# Shaping a nanobody against Thalassotalea DnaJ

The target is the molecular chaperone DnaJ from an unclassified Thalassotalea.

Target sequence, possibly a single domain: MNKYRLVLVTFSLFTALSANAKTSIGYDSVESALTALKSKQGAQFSQQGGWTIVAEQEDGDYVLWSFTPTEHDAHPAAVKRKIVEKDKQIHIEMTALCQASKSQCDALIEEFKLLNDKIRQSMSQQ

Starting nanobody, numbered sequentially along the chain: QVQLQESGGGLVQPGGSLRLSCAASGTALLKYLAGWYRQAPGKERELVASINYRDSTKYAESVEGRFTISRDNVKNTLYLQMNSLKPEDTAMYYCRDVLTQSWGQGTQVTVSS

All structures and binding outcomes here come from computed models of the complex, and none is measured.

## CDR1 and the neighboring loops

True or false: Y32G+L33R is predicted to cost the binder some of its binding. True, and the loss is large. In the starting design, CDR1 residue Tyr32 lies against target Tyr62, Ile83, Ile90 and Met123, while its neighbor Leu33 meets Ile119 and Ser122 on a target helix. The candidate cannot be placed reliably on the target. Removing a ring and bringing a charge to this mostly nonpolar surface could both be costly, but the pair does not separate them.

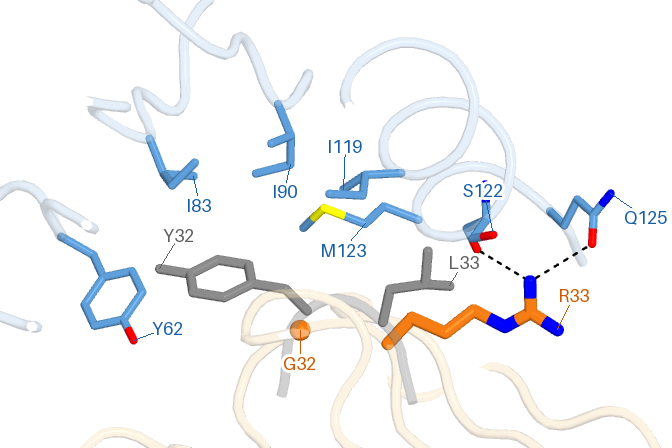
Y32G+L33R near target Tyr62, Ile83, Ile119 and Ser122, with old side chains in gray, new ones in orange and target residues in blue. Dashes in these pictures mark polar contacts in a single prediction; a bond that most other predictions lack is treated as absent in the text.

Is Y53N+T100Q likely to make the binder stickier? No, it is predicted to be far less sticky. Tyr53 in CDR2 normally touches target Ile90 and Met123 and hydrogen-bonds to the Ile90 backbone, and Thr100 in CDR3 rests on target Leu64. No dependable binding arrangement emerges after the edits. The two polar amides may be poor partners for these greasy side chains.

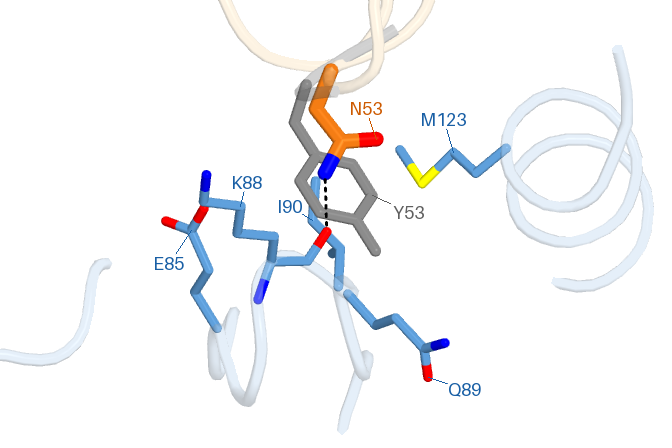
Y53N beside target Glu85, Lys88, Gln89, Ile90 and Met123.

Compared with the running best, does Y32W+L33S improve predicted binding? No, it declines. The binder's Trp32 keeps the target partners of the tyrosine, but Ser33 touches target Met123 in place of Ile119 and Ser122. New hydrogen bonds, from binder Gln3 to target Ser46 and from the binder's Thr100 backbone to target Gln48, do not make up the difference. Either the bulkier ring or the missing leucine could be responsible.

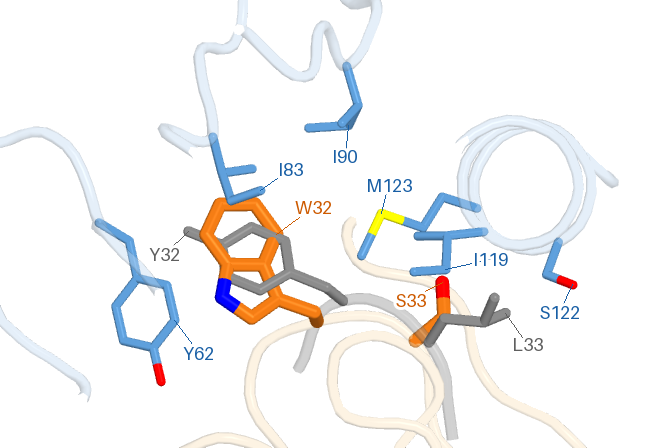
Y32W+L33S among target Tyr62, Ile83, Ile90, Ile119, Ser122 and Met123.

Rate Y32D for predicted binding: helps, hurts or neutral? It hurts badly. This edit alone leaves the binder without a trustworthy fit, which singles out Tyr32 as important. Aspartate is probably too short to cover target Tyr62, Ile83, Ile90 and Met123, and burying its charge among them would mean giving up favorable contact with water.

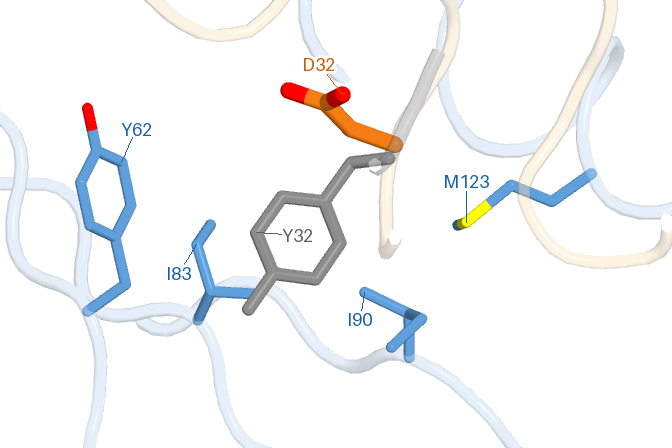
Y32D with target Tyr62, Ile83, Ile90 and Met123.

True or false: Y32R+L33H would weaken the modelled binding. True, by a wide margin. Both CDR1 side chains stay large, yet their packing against the target's strands and helix gives way to an uncertain placement. Size alone seems insufficient, since charged arginine and polar histidine offer a very different surface from tyrosine and leucine.

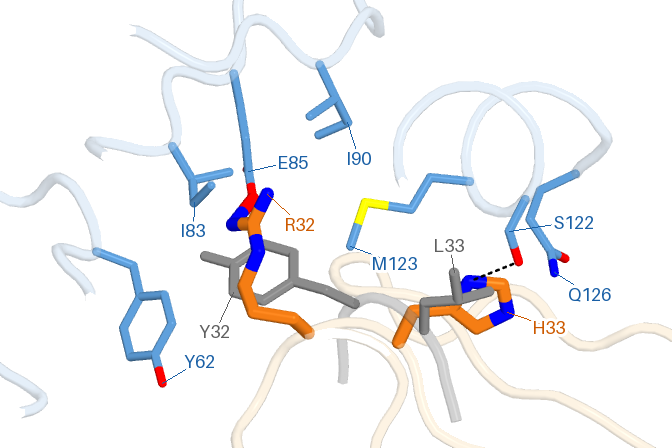
Y32R+L33H near target Tyr62, Ile83, Glu85, Ile90, Ser122 and Met123.

Is L33I+L99P expected to give a stickier binder? No, a much less sticky one is predicted. Leu99 in CDR3 ordinarily contacts target Ile83 and Ile119, and its backbone hydrogen-bonds to target Arg81. The candidate has no reliable bound structure. Proline may bend CDR3 away from that geometry, although isoleucine at binder position 33 could also fit the target helix less well than leucine.

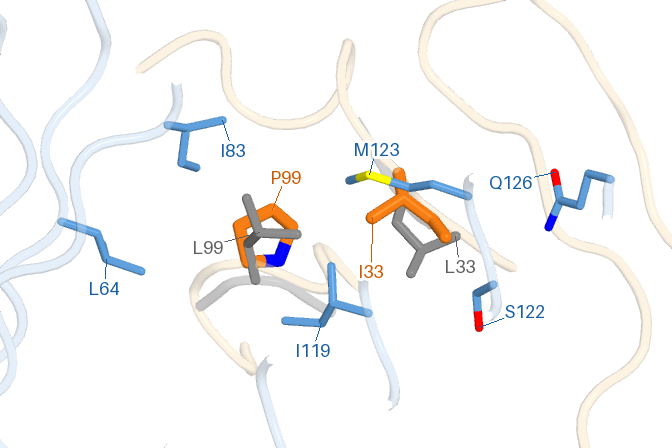
L33I+L99P with target Leu64, Ile83, Ile119 and Ser122.

## The strand surface around Tyr62 and the helix at Leu115

Does the L29F version improve on the running best? No, predicted binding is on a par, and the edit is not kept. Leu29 in CDR1 leans on target Tyr62, and Phe29 does the same. The larger aromatic side chain finds no additional partner, which suggests that extra bulk has little to offer here.

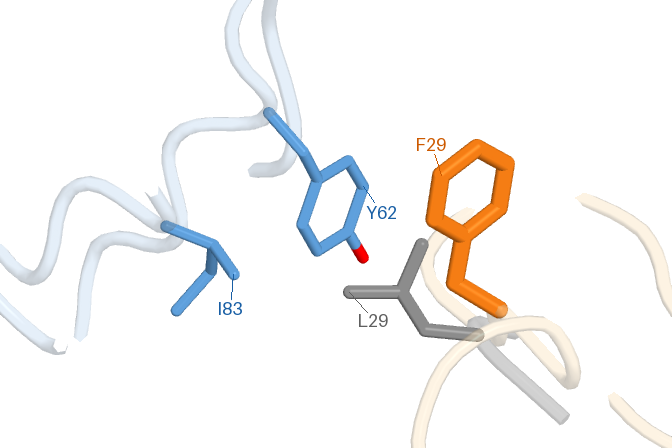
L29F beside target Tyr62 and Ile83.

Does G26H+Q101Y help, hurt or leave predicted binding alone? It hurts. In CDR1, His26 makes fuller contact with target Gln44 than glycine does, and in CDR3, Tyr101 keeps the glutamine's contact with target Leu115. However, binder Thr27 loses target Gln44 and Ala55, and binder Ala28 takes over from Leu29 against target Tyr62. This rearrangement of CDR1 may outweigh the local gain.

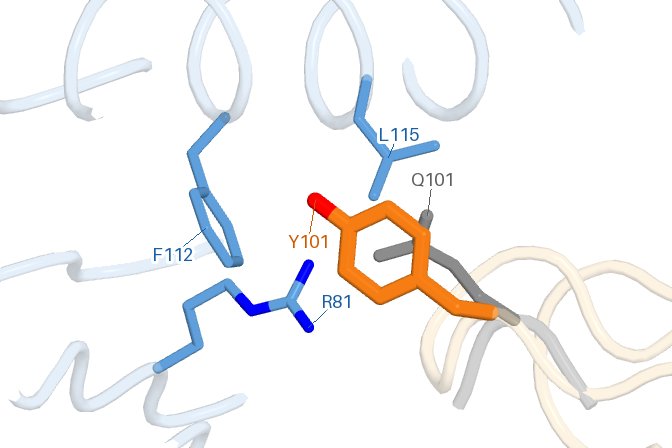
Q101Y near target Arg81, Phe112 and Leu115.

True or false: Y32N is expected to reduce binding. True, the predicted drop is steep. The tyrosine's contacts with target Tyr62, Ile83, Ile90 and Met123 give way to a complex that cannot be modelled with confidence. Because neutral asparagine fails as aspartate does, charge cannot be the whole explanation, and loss of the broad ring is the likelier common cause.

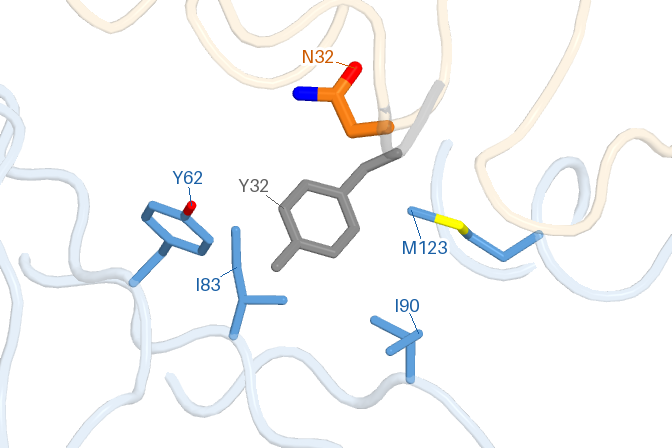
Y32N, with the candidate laid onto the earlier design's pose, near target Tyr62, Ile83, Ile90 and Met123.

Is T100R likely to tighten the binder's hold? No, the predicted hold is weaker. Thr100 in CDR3 sits against target Leu64, whereas with arginine the binder's position becomes uncertain. A long, charged side chain may be hard to accommodate where a compact one meets a nonpolar partner.

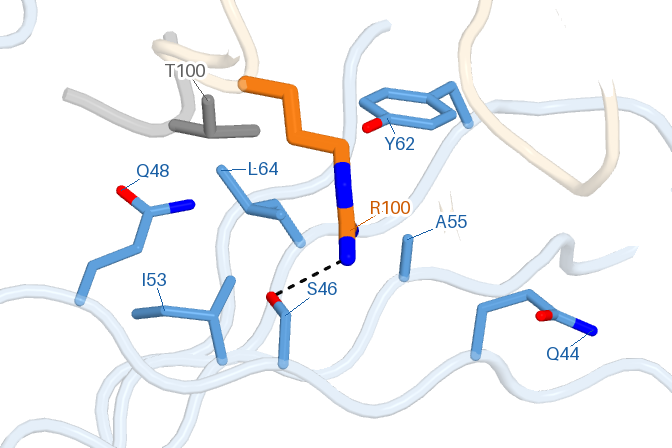
T100R with target Gln48, Ile53, Tyr62 and Leu64.

Set against the running best, does L29P bind better in the prediction? Yes, it improves and becomes the running best. Pro29 keeps the CDR1 contact with target Tyr62, and the backbone of binder Thr100 gains a hydrogen bond to target Gln48. Leucine, phenylalanine and proline all reach Tyr62, so the advantage may come from proline restricting the loop to a useful shape.

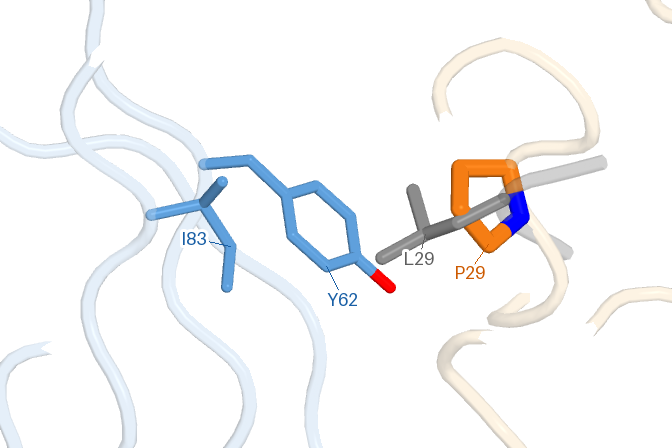
L29P beside target Tyr62 and Ile83.

## CDR3 and the adjoining binding surface

With Pro29 in place, how does Q101Y rate: helpful, harmful or neutral? Very harmful to predicted binding. The binder's Tyr101 still meets target Leu115, but its Thr27 loses contact with target Phe45 and Ala55, along with a hydrogen bond to target Ser46. Both candidates carrying Q101Y disturb Thr27, suggesting that a ring in this part of CDR3 shifts how CDR1 sits.

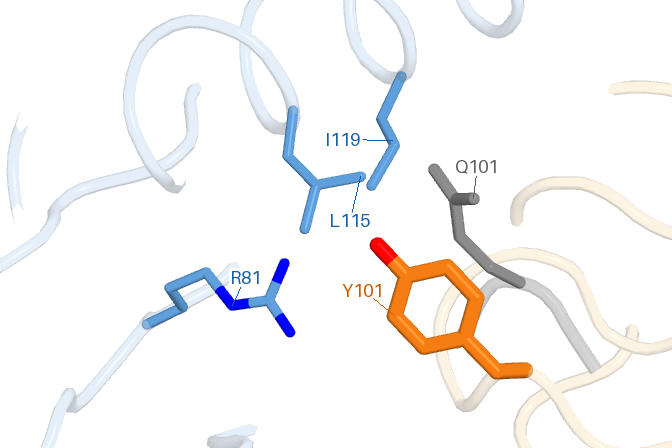
Q101Y near target Arg81, Leu115 and Ile119.

True or false: V98Q+L99Y would preserve the predicted binding. False; it falls sharply. In the running best's CDR3, Val98 grazes target Ile119 and Leu99 nestles against target Tyr62 and Ile83. The candidate finds no convincing fit. Added polarity at 98 or a larger, hydroxyl-bearing ring at 99 could each disrupt this nonpolar junction.

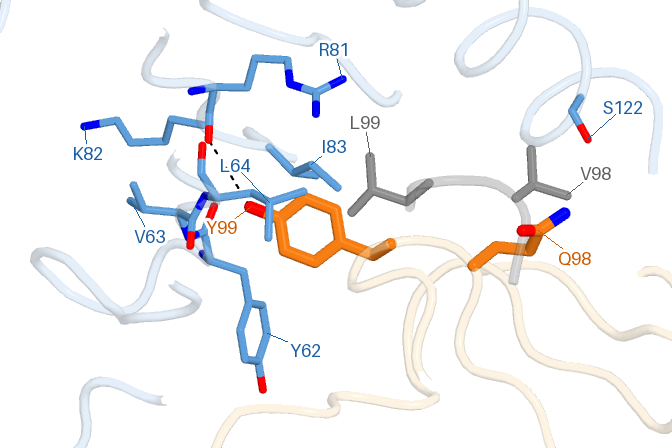
V98Q+L99Y with target Tyr62, Leu64, Arg81, Ile83 and Ser122.

Should Y32V+S50W make the binder stickier? No, it is predicted to be less sticky, and it docks differently. Of the tyrosine's target partners, binder Val32 keeps only Tyr62. In CDR2, Trp50 trades the serine's hydrogen bonds to target Gln126 for contact with target Glu85, Lys88, Ile90 and Met123. The tryptophan thus covers some of the surface that Tyr32 vacates, apparently without making an equally good interface.

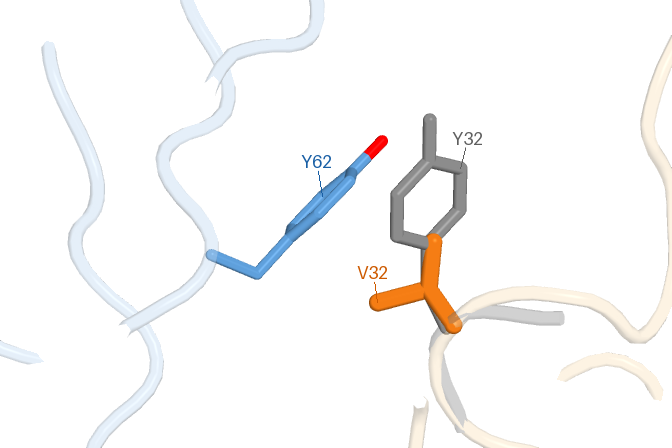
Y32V near target Tyr62, with the old binder laid onto the new pose.

Is modelled binding better with V98L than in the running best? No, it declines. Leucine, like valine, only brushes target Ile119, while binder Thr27 loses its contact with target Phe45. The longer CDR3 side chain adds no useful packing and may nudge the binder out of its preferred seat.

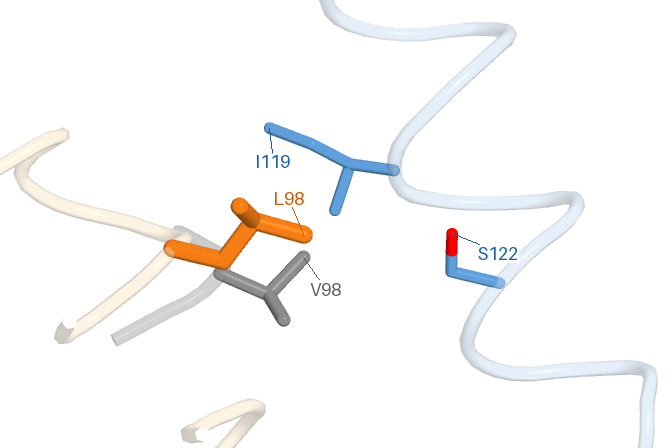
V98L beside target Ile119 and Ser122.

Rate the predicted effect of V98I: gain, loss or neither? A loss. Isoleucine keeps valine's branching near the backbone but still hardly reaches target Ile119. Binder Thr100 picks up target Tyr62 as binder Pro29 loses it, and binder Thr27 parts from target Phe45 and Ser46. Together with V98L, this suggests that even one extra carbon is unwelcome at position 98.

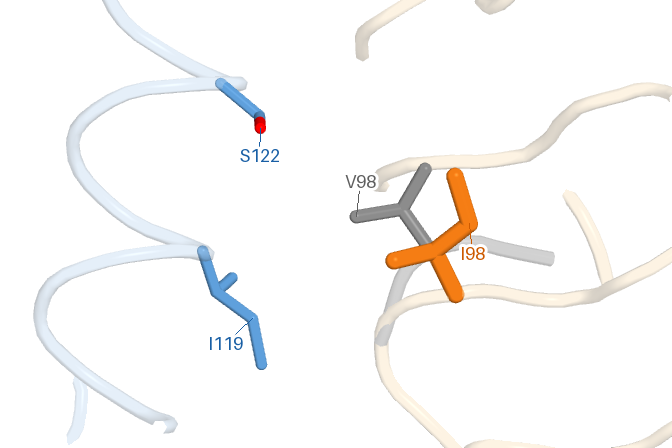
V98I beside target Ile119 and Ser122.

## CDR2 and the target's C-terminal region

True or false: K58W+L99Y is predicted to cost binding. True, a great deal of it. Beforehand, Lys58 in CDR2 touches the target's terminal Gln126, and Leu99 in CDR3 meets target Tyr62 and Ile83. Afterward, the complex is too uncertain to read. Both candidates with L99Y fare badly, which casts suspicion on that edit, though it is never tested alone.

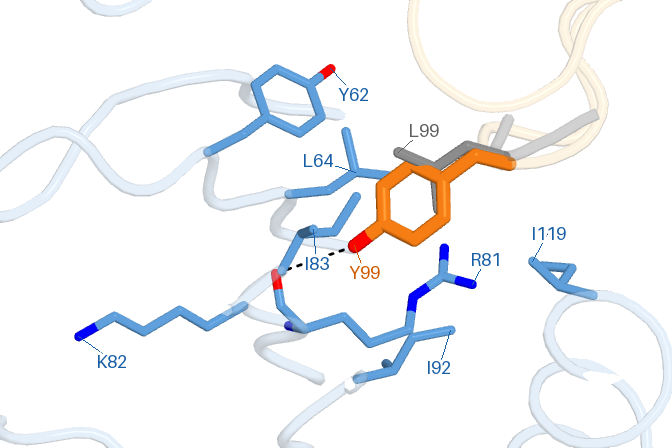
L99Y among target Tyr62, Leu64, Arg81, Ile83 and Ile119.

Is S50D+D55G likely to make the binder stickier? Yes, it is predicted to be far stickier, and both CDR2 edits join Pro29 in the running best. Asp50 gives up the serine's hydrogen bonds to target Gln126 and has no steady target partner. Binder position 55 has none before or after.

Elsewhere, binder Tyr32 gains packing and a hydrogen bond with target Glu85, and binder Leu33 reaches target Lys118. Both leave target Met123, and the binder's Thr27 backbone loses a hydrogen bond to target Tyr62. The edited residues' own contacts do not explain the gain. An indirect resettling of the loops is plausible, and neither edit can be credited alone.

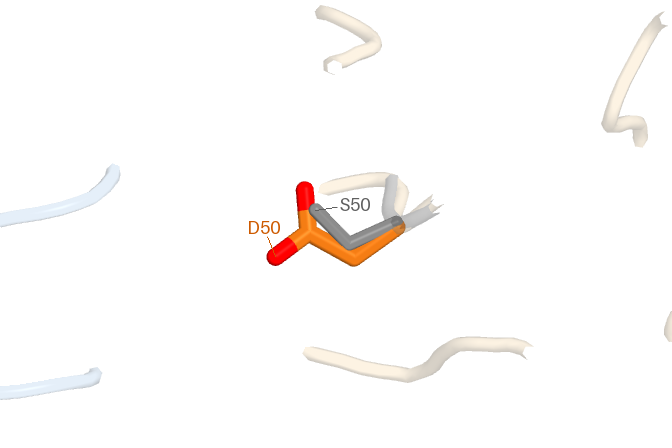
S50D, with the old binder laid onto the new pose and no target residue close enough to be drawn.

Compared with the running best, does L33Y+T100S improve predicted binding? Yes, and both edits are kept. Tyr33 in CDR1 meets the same target residues as leucine does, Lys118, Ile119 and Ser122. In CDR3, Ser100 only skims target Gln48 and Leu64, where threonine rests firmly on Leu64. The ring may cover the helix more fully, or the smaller serine may let CDR3 settle, but their contributions cannot be separated.

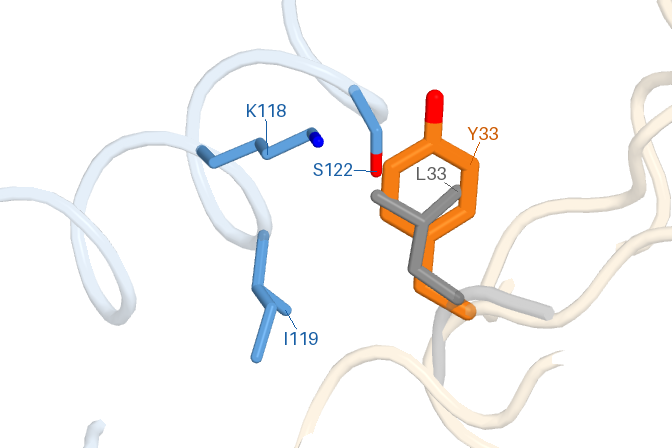
L33Y against target Lys118, Ile119 and Ser122.

## The interface as a whole

The best design overall carries L29P+L33Y+S50D+D55G+T100S. Its interface is modelled with confidence, and its predicted binding is far better than that of the starting nanobody.

Final sequence: QVQLQESGGGLVQPGGSLRLSCAASGTAPLKYYAGWYRQAPGKERELVADINYRGSTKYAESVEGRFTISRDNVKNTLYLQMNSLKPEDTAMYYCRDVLSQSWGQGTQVTVSS

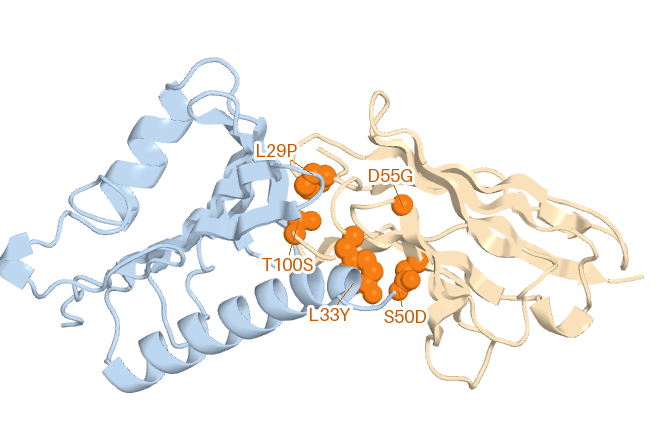
The whole final complex, with the target in pale blue, the binder in pale orange and the side chains that differ from the start as orange spheres.

The predictions favor a binder that covers the nonpolar surface of the target's strands and helix and adds polar contacts around it. Binder Tyr32 has the clearest support: its ring lies on target Ile83 and Ile90, and it hydrogen-bonds to target Glu85. Binder Tyr53 also bonds to Glu85 while covering target Ile90 and Met123. Binder Leu99 spans target Tyr62, Leu64, Ile83 and Ile119, with a backbone hydrogen bond to target Arg81. Both Tyr53 and Leu99 look worth keeping, although they are only ever replaced in paired edits.

Around this core, binder Lys31 forms a salt bridge with target Glu85, and binder Gln3 and Thr27 hydrogen-bond to target Ser46. In CDR2, Asn52 bonds to the target backbone at Ser122, and Arg54 does so at Lys88 and Met123.

The models also favor proline at binder position 29, valine at 98, a small side chain at 100 and glutamine over tyrosine at 101. Tyr33 is supported together with Ser100, and Asp50 together with Gly55. They disfavor small, polar or charged replacements for Tyr32, added bulk at 98, 100 or 101, and the tested pairs that put proline or tyrosine at 99.